The target is the divalent-cation tolerance protein CutA from Alcaligenes endophyticus.

Target sequence: MADNEQKNSTYDFSLTINELDSNAVLLVMTTVPDMMLAKRIAHYIVEEGLAACANLGQVGLSMYMWQGELQGSEEVSLTFKTTVARVPELAERLRSLHPYELPELLCVPVLGGYASYIDWVRTSTAAS

Starting nanobody (VHH), numbered sequentially along its chain: EVQLVESGGGLVQAGGSLRLSCVASGIIPEDDTLAWYRQPPGNERDWVATIDEEYSDYADSVKGRFTVSRDNAKNTLYLQMNSLEPEDTATYYCWDFDNNIWGQGTLVTVSS

Predicted structure:
């Protein structure tokens, strides 16, 4: 997604629902304009241990208001499964790889899941 | 350190053709992913086309009209633009994803 209108340029990765510690699992969501780029970004993020895995969507349409006009952009959704502890590093790496000046980056807490899967995400993203 | 310089922009009538070039000041590895983006006046930058060693892909709005290619011997990325429409008016930028280098842009104006 191109520019989002935000009054504050600083964002805070702390969560306000239920207590989350550094090992809590999150979905980190962004979009990119094409599948070739999506694959390259996902490769680097997962290889570097910043996320346990990446889910790549098909090309879809994003619609939004920009400067008073309704606009549409073709985008591929990227969803990373990672932990709270890794989010700052993941966010910075994603910004360095992303073609937009202000890329979408949204974090969604995972309420729960199969214990072995949750453990796998934690171990896959643990600091070496 | 490697710089990308676009050229070939200009004023063209609707229905016309134009070929943009993006020349690198140094060697671009053959397996780098390269792209063209464009920024219409007063709007955000839009993706146009991406090319790597094996594949190319295009935004729906330009499919069938634009062709991206590269000449590795000349360190040059090209965008052949046919059947131009006024909506193609924009500043066109080339981008090397692997090195995160953007060109300065070349203006294309398509008159009706």
């Amino acid at each position: 997604m191109a520019d989002n209108e935000q009054k504050n340029s600083t964002y805070d990765f702390s969560l306000t629902i239920n207590e989350l510690d550094s090992n809590a699992v999150l979905l980190v969501m962004t979009t990119v304009p094409d599948m070739m780029l999506a694959k390259r970004i996902a490769h680097y993020i997962v290889e570097e241990g910043l996320a346990a895995c990446a889910n790549l969507g098909q090309v879809g349409l994003s619609m939004y208001m920009w400067q008073g006009e309704l606009q549409g952009s073709e985008e591929v959704s990227l969803t990373f499964k990672t932990t709270v502890a890794r989010v700052p590093e993941l966010a910075e790496r994603l910004r360095s790889l992303h073609p937009y000046e202000l890329p979408e980056l949204l974090c969604v807490p995972v309420l729960g899941g199969y214990a072995s899967y949750i453990d796998w995400v934690r171990t896959s993203t643990a600091a070496s | 350190e490697v710089q990308l310089v676009e050229s070939g922009g200009g004023l063209v009538q609707a229905g016309g053709s134009l070929r943009l070039s993006c020349v690198a000041s140094g060697i671009i590895p053959e397996d780098d992913t390269l792209a063209w983006y464009r920024q219409p006046p007063g709007n955000e930058r839009d993706w146009v086309a991406t090319i790597d060693e094996e594949y190319s892909d295009y935004a729906d709005s330009v499919k069938g009209r634009f062709t991206v290619s590269r000449d590795n011997a000349k360190n040059t990325l090209y965008l052949q633009m046919n059947s131009l429409e006024p909506e193609d008016t924009a500043t066109y930028y080339c981008w090397d994803f692997d090195n995160n280098i953007w060109g300065q842009g070349t203006l294309v104006t398509v008159s009706s």

Every structure and outcome here is a computed prediction, and none has been tested in the lab.

## Trial 1: Thr50 to Lys

Changing the binder's threonine 50 to lysine, in CDR2, gives a design predicted to bind much more weakly than the starting one. Thr50 hydrogen-bonds to the target's Asp34 and rests against its Met36. Lysine might seem a natural partner for aspartate, but the variant has no reliable placement on CutA, perhaps because the long side chain lacks room. The starting design remains the current lead.

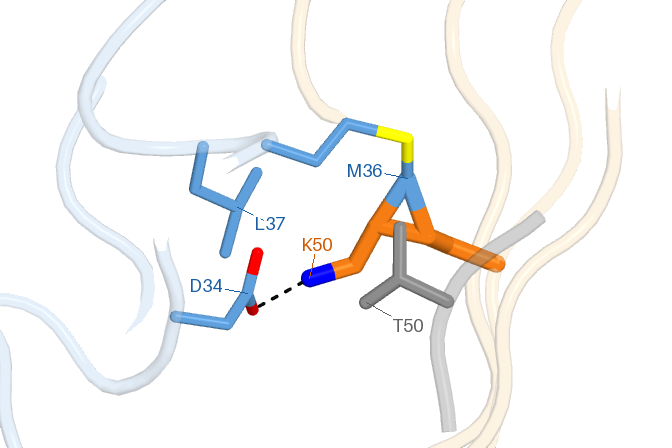
Threonine 50 (gray) to lysine (orange), with the target's Asp34, Met36 and Leu37 in blue. In every panel, a dashed line is a polar contact in that particular model; only those that persist from model to model count as bonds in the text.

## Trial 2: Asn100 to Val

In CDR3, asparagine 100 to valine weakens predicted binding. The asparagine hydrogen-bonds to the backbone of the target's Ser96, which valine's hydrocarbon side chain cannot do. That is a plausible cause, though the variant's position is too uncertain to confirm it.

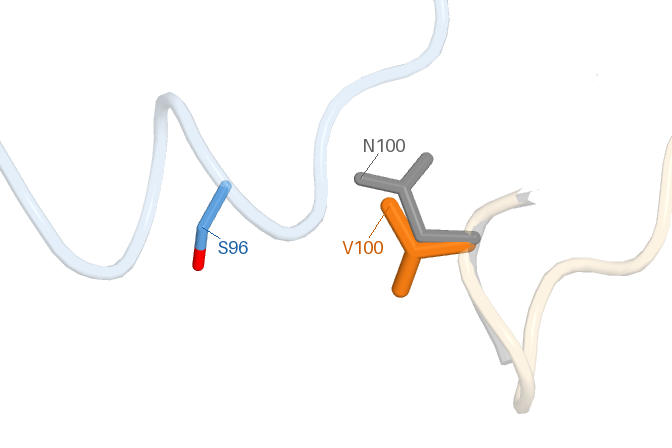
Asparagine 100 to valine by the target's Ser96, with the variant laid onto the earlier design's pose.

## Trial 3: Phe97 to Met

With phenylalanine 97 changed to methionine, also in CDR3, the nanobody is predicted to bind more tightly. Both side chains lie against the target's Leu37, Arg40, Ile41, Tyr44 and Leu97, so a flexible chain may simply fit this largely hydrophobic patch better than a rigid ring.

Other contacts adjust too. The binder's Asp31 backbone gains a hydrogen bond to the target's Arg40, while binder residues Trp95 and Asp98 settle against the target's Leu97 and Tyr44, respectively. Hydrogen bonds from the binder's Thr33, Asn43 and Glu44 disappear. This variant becomes the current lead.

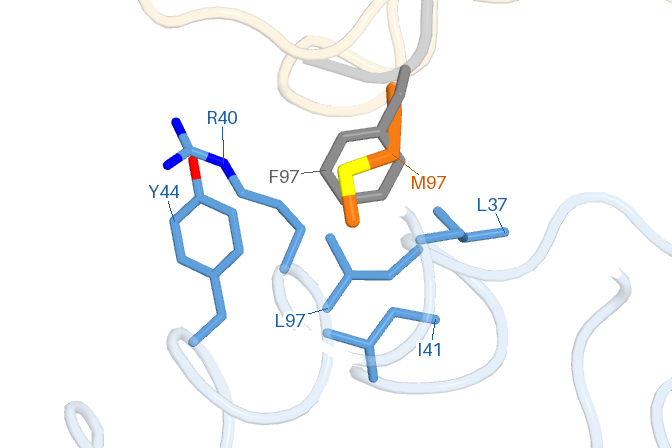
Phenylalanine 97 to methionine among the target's Leu37, Arg40, Ile41, Tyr44 and Leu97.

## Trial 4: Ser56 to Leu

Serine 56 to leucine, in CDR2, is predicted to bind much more weakly than the current lead. The serine only grazes the target's Met36. A larger hydrophobic group could in principle extend that contact, but no dependable complex emerges, and so faint an original contact does little to explain the loss.

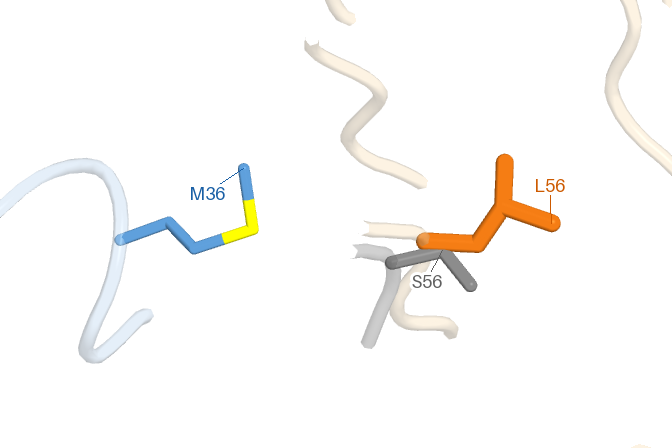
Serine 56 to leucine near the target's Met36.

## Trial 5: Ser56 to Thr

Changing serine 56 to threonine also makes predicted binding much weaker. Threonine keeps the hydroxyl and adds just a methyl group, yet the binder's placement again becomes uncertain. Both replacements are bulkier than serine, which suggests that the loop needs a very small residue here to hold its shape.

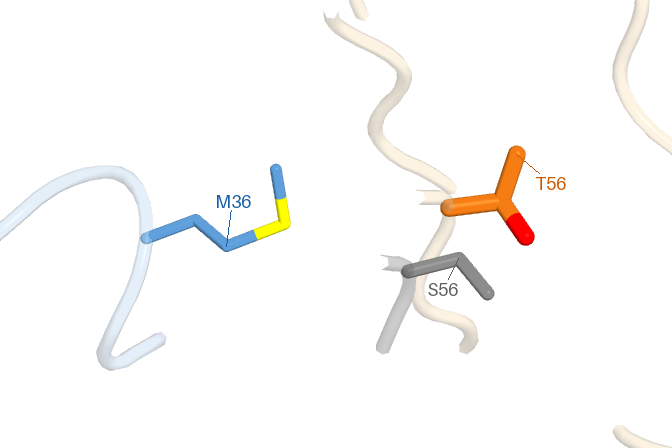
Serine 56 to threonine near the target's Met36.

## Trial 6: Thr33 to Ile

In CDR1, threonine 33 to isoleucine leaves predicted binding about the same. In the current lead, Thr33 only brushes the target's Arg40, whereas isoleucine sits against both Arg40 and Met36. The added contact brings no clear benefit, and threonine stays.

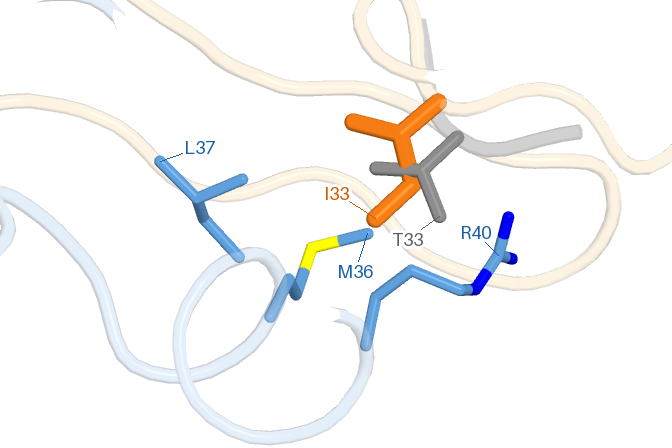
Threonine 33 to isoleucine, with the target's Met36, Leu37 and Arg40.

## Trial 7: Thr50 to Arg

The threonine 50 to arginine variant is predicted to bind much more weakly. Arginine turns the hydrogen bond with the target's Asp34 into a salt bridge and stays against Met36, but the nanobody shifts.

Although the binder's Glu44 now meets the target's Tyr100, its Asp31, Trp47 and Asp52 lose their respective contacts with the target's Arg40, Pro33 and Met36. Making room for the long side chain seems to cost more than the salt bridge returns.

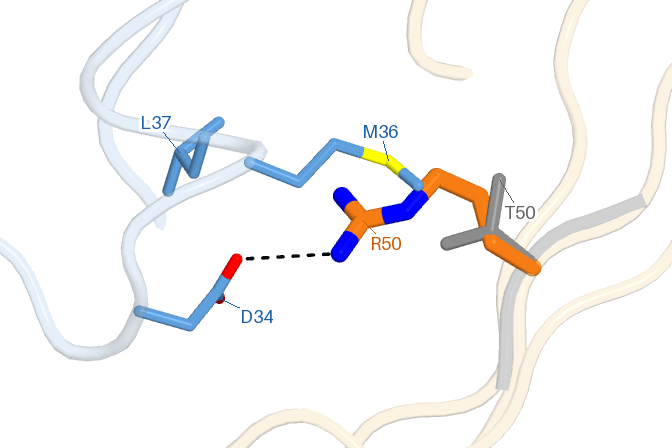
Threonine 50 to arginine by the target's Asp34, Met36 and Leu37, with the old binder laid onto the new pose.

## Trial 8: Asn100 to Thr

Predicted binding falls sharply on changing asparagine 100 to threonine. Asn100 lies against the target's Ser96 and hydrogen-bonds to its backbone, while the variant cannot be placed with any certainty. Threonine is polar, but like valine it is short and branches near the backbone, so the reach and geometry of the amide may be what matter.

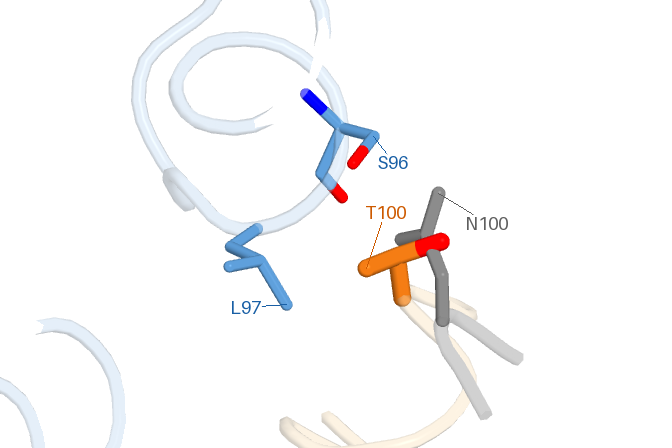
Asparagine 100 to threonine beside the target's Ser96 and Leu97.

## Trial 9: Tyr55 to Arg

Tyrosine 55 to arginine, in CDR2, yields a nanobody expected to bind more weakly. Arginine preserves the tyrosine's contact with the target's Met36 but brings a positive charge close to the target's Lys39, and repulsion is a likely penalty. The binder's Asp60 also loses touch with the target's Glu74.

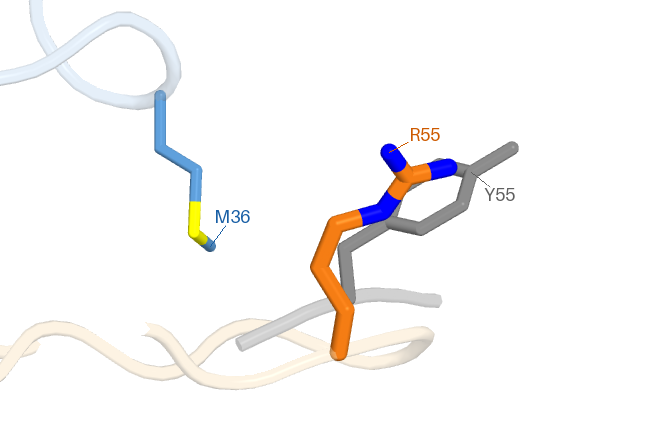
Tyrosine 55 to arginine next to the target's Met36.

## Trial 10: Trp95 to Met

Swapping tryptophan 95 to methionine in CDR3 greatly weakens modelled binding. The broad indole ring spans the target's Leu37, Leu97, His98 and Pro99. With methionine, the nanobody docks differently, and the new side chain lies against the target's His43. The ring probably anchors the original arrangement in a way that a slim chain cannot.

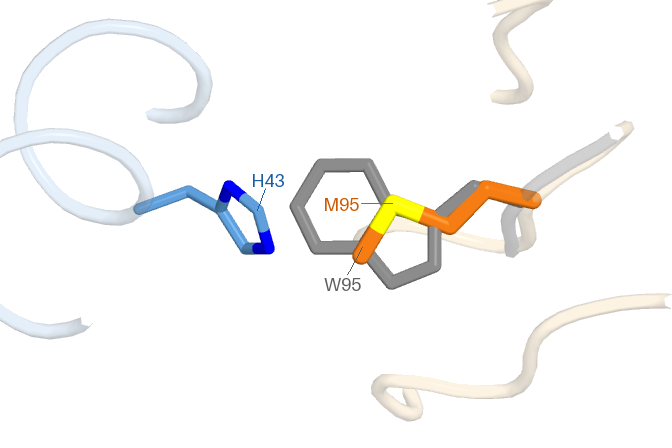
Tryptophan 95 to methionine and the target's His43, with the old binder laid onto the new pose.

## Trial 11: Thr33 to Asp

With threonine 33 changed to aspartate, the design is predicted to bind far more weakly. Threonine's glancing contact with the target's Arg40 might suggest an opening for a salt bridge, but no trustworthy binding mode appears. One possibility is that a carboxylate is poorly tolerated so near the target's hydrophobic Met36.

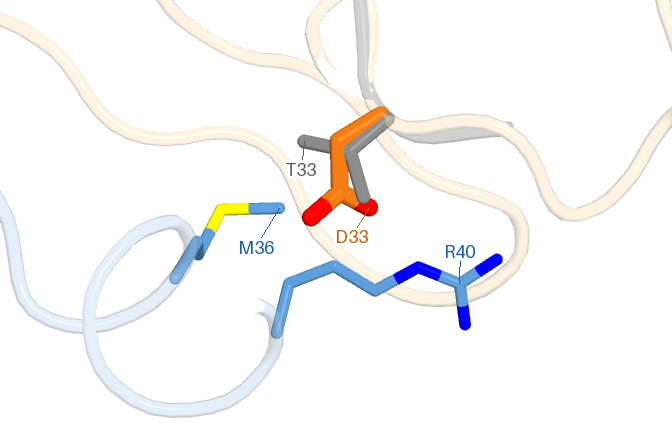
Threonine 33 to aspartate by the target's Met36 and Arg40, with the variant laid onto the earlier design's pose.

## Trial 12: Thr50 to Trp

Threonine 50 to tryptophan brings a large drop in predicted binding. The compact threonine fits against the target's Asp34 and Met36, whereas the variant has no well-defined position. Tryptophan is uncharged, so size looks like the problem it shares with lysine and arginine.

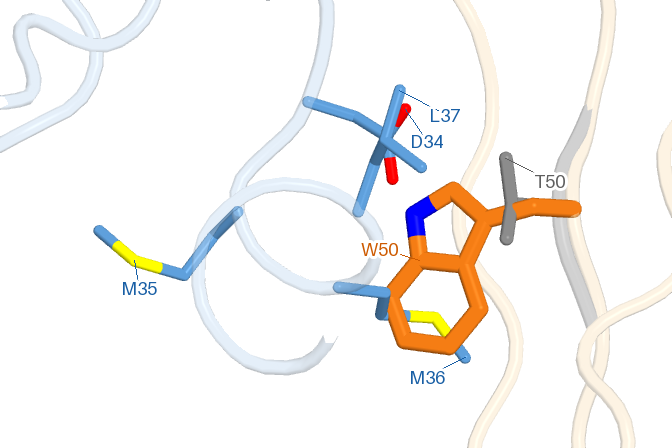
Threonine 50 to tryptophan by the target's Asp34, Met35, Met36 and Leu37, with the variant laid onto the earlier design's pose.

## Trial 13: Asp32 to Trp

The CDR1 substitution aspartate 32 to tryptophan is predicted to make binding much weaker. Asp32 makes only marginal contact with the target's Arg40, and the variant's complex is too uncertain to read. The contacts leave this result unexplained, though a bulky ring could distort the loop.

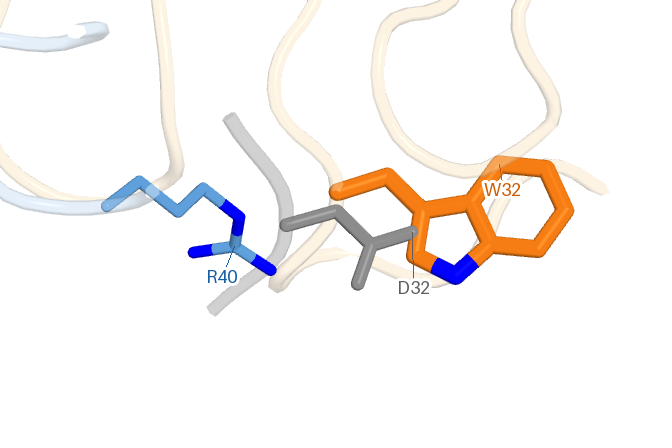
Aspartate 32 to tryptophan near the target's Arg40.

## Trial 14: Asp98 to Glu

Changing aspartate 98 to glutamate in CDR3 produces a design predicted to bind more tightly. Either residue forms a salt bridge with the target's Arg40, and both lean on and hydrogen-bond to its Tyr44.

The differences lie elsewhere. The binder's Glu44 meets the target's Tyr64 and regains a hydrogen bond to it, the binder's Asp57 reaches the target's Met36, and the binder's Asp60 no longer rests on the target's Glu74. The extra methylene may let the nanobody settle more comfortably while holding the same local partners. The current lead now carries Met97 and Glu98.

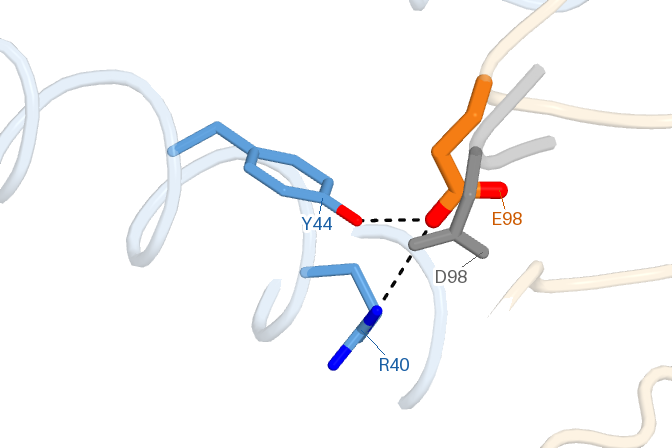
Aspartate 98 to glutamate, with the target's Arg40 and Tyr44.

## Trial 15: Thr50 to His

Threonine 50 to histidine is expected to bind much more weakly than the new current lead. Histidine can form hydrogen bonds, as threonine does with the target's Asp34, but the variant finds no convincing fit. Its ring is also larger than threonine's side chain, which again points to limited space.

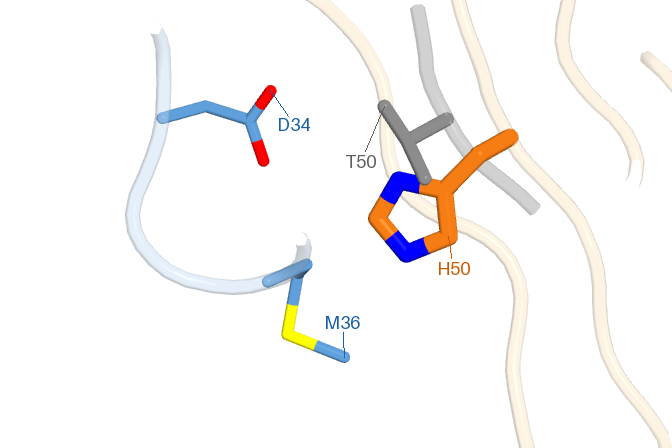
Threonine 50 to histidine beside the target's Asp34 and Met36.

## Trial 16: Met97 to Arg

Predicted binding becomes far weaker on changing methionine 97 to arginine. Methionine nestles among the target's Leu37, Arg40, Ile41, Tyr44 and Leu97. Arginine would bring a positive charge into that mostly oily patch, right beside Arg40, which may be why the variant cannot be reliably positioned.

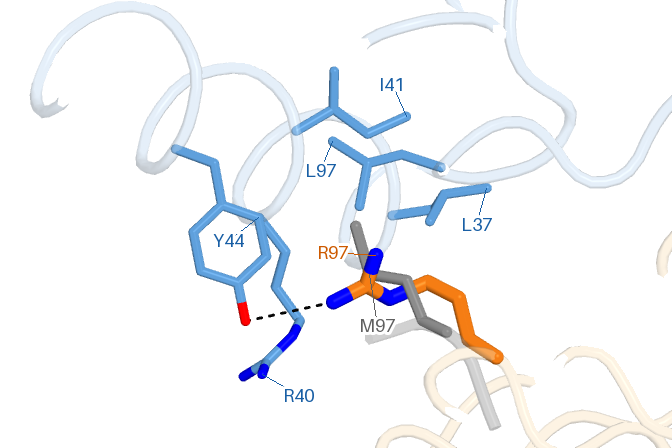
Methionine 97 to arginine, with the target's Leu37, Arg40, Ile41, Tyr44 and Leu97.

## Trial 17: Thr33 to Leu

With threonine 33 changed to leucine, the nanobody is predicted to bind much more tightly. Thr33 hydrogen-bonds to the target's Arg40 in the current lead, and leucine trades that bond for close contact with the target's Met36, Leu37 and Arg40. Around it, the binder's Asp52 gains a salt bridge to Arg40 as Glu98 loses its own, and the binder's Asn100 adds hydrogen bonds to the backbone of the target's Arg95 and His98.

Leucine branches farther from the backbone than isoleucine, which may help it reach Leu37. Isoleucine was tried before Glu98 was present, however, so shape may not be the whole difference. Leu33 joins the current lead.

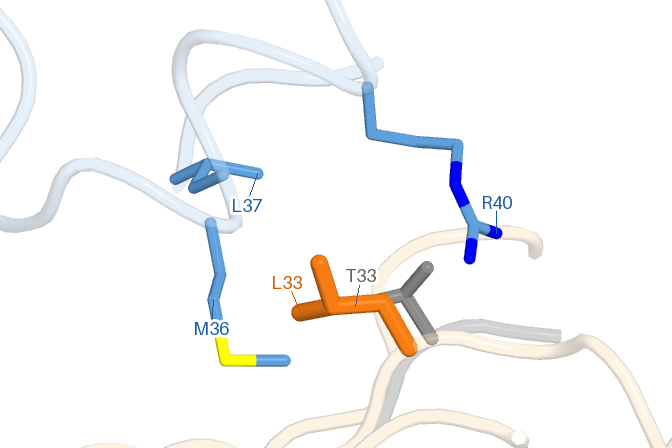
Threonine 33 to leucine, with the target's Met36, Leu37 and Arg40.

## Trial 18: Ile51 to Ala

Isoleucine 51 to alanine, in CDR2, leaves predicted binding essentially unchanged. Both residues only skim the target's Met36, so this side chain seems to contribute little to the interface. The current lead keeps isoleucine.

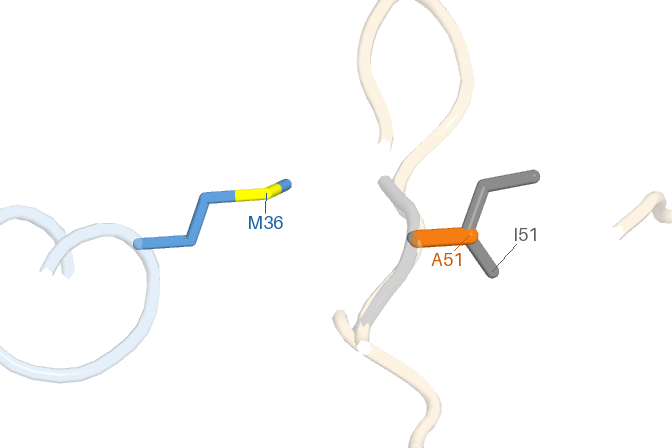
Isoleucine 51 to alanine near the target's Met36.

## The final design

The best design overall comes from trial 17 and combines threonine 33 to leucine, phenylalanine 97 to methionine and aspartate 98 to glutamate. It is predicted to bind much more tightly than the starting nanobody, and its interface is modelled with confidence.

Final sequence: EVQLVESGGGLVQAGGSLRLSCVASGIIPEDDLLAWYRQPPGNERDWVATIDEEYSDYADSVKGRFTVSRDNAKNTLYLQMNSLEPEDTATYYCWDMENNIWGQGTLVTVSS

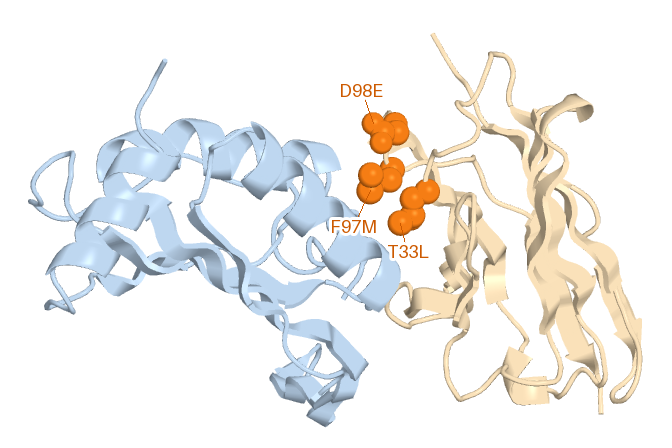
The final complex, with the target in pale blue, the binder in pale orange and the side chains that differ from the start as orange spheres.

## What CutA wants from a binder

The predictions favor well-shaped hydrophobic side chains over the target's helical residues Met36, Leu37, Tyr44 and Leu97. On the binder, that means leucine at 33, a broad tryptophan at 95 and a flexible methionine at 97, with Tyr55 helping to cover the target's Met36. Framework residues Tyr37, Trp47 and Trp102 together cover the target's Pro33 and Pro99, though no trial tests them.

Polar contacts surround this core. The target's Arg40 pairs with the binder's Asp52 and Glu53 and bonds to its Asp31 backbone. The favored residues elsewhere are glutamate at 98 for the target's Tyr44, a compact threonine at 50 for its Asp34, and asparagine at 100 for the backbone around its Ser96.

The predictions argue against extra bulk at binder positions 50 and 56, tryptophan at 32, methionine at 95 and short branched residues at 100. They also disfavor aspartate at 33 and arginine at 55 or 97, where charge would meet hydrophobic surface or a like charge. Even a new salt bridge can accompany weaker predicted binding when the side chain that makes it disturbs the surrounding fit.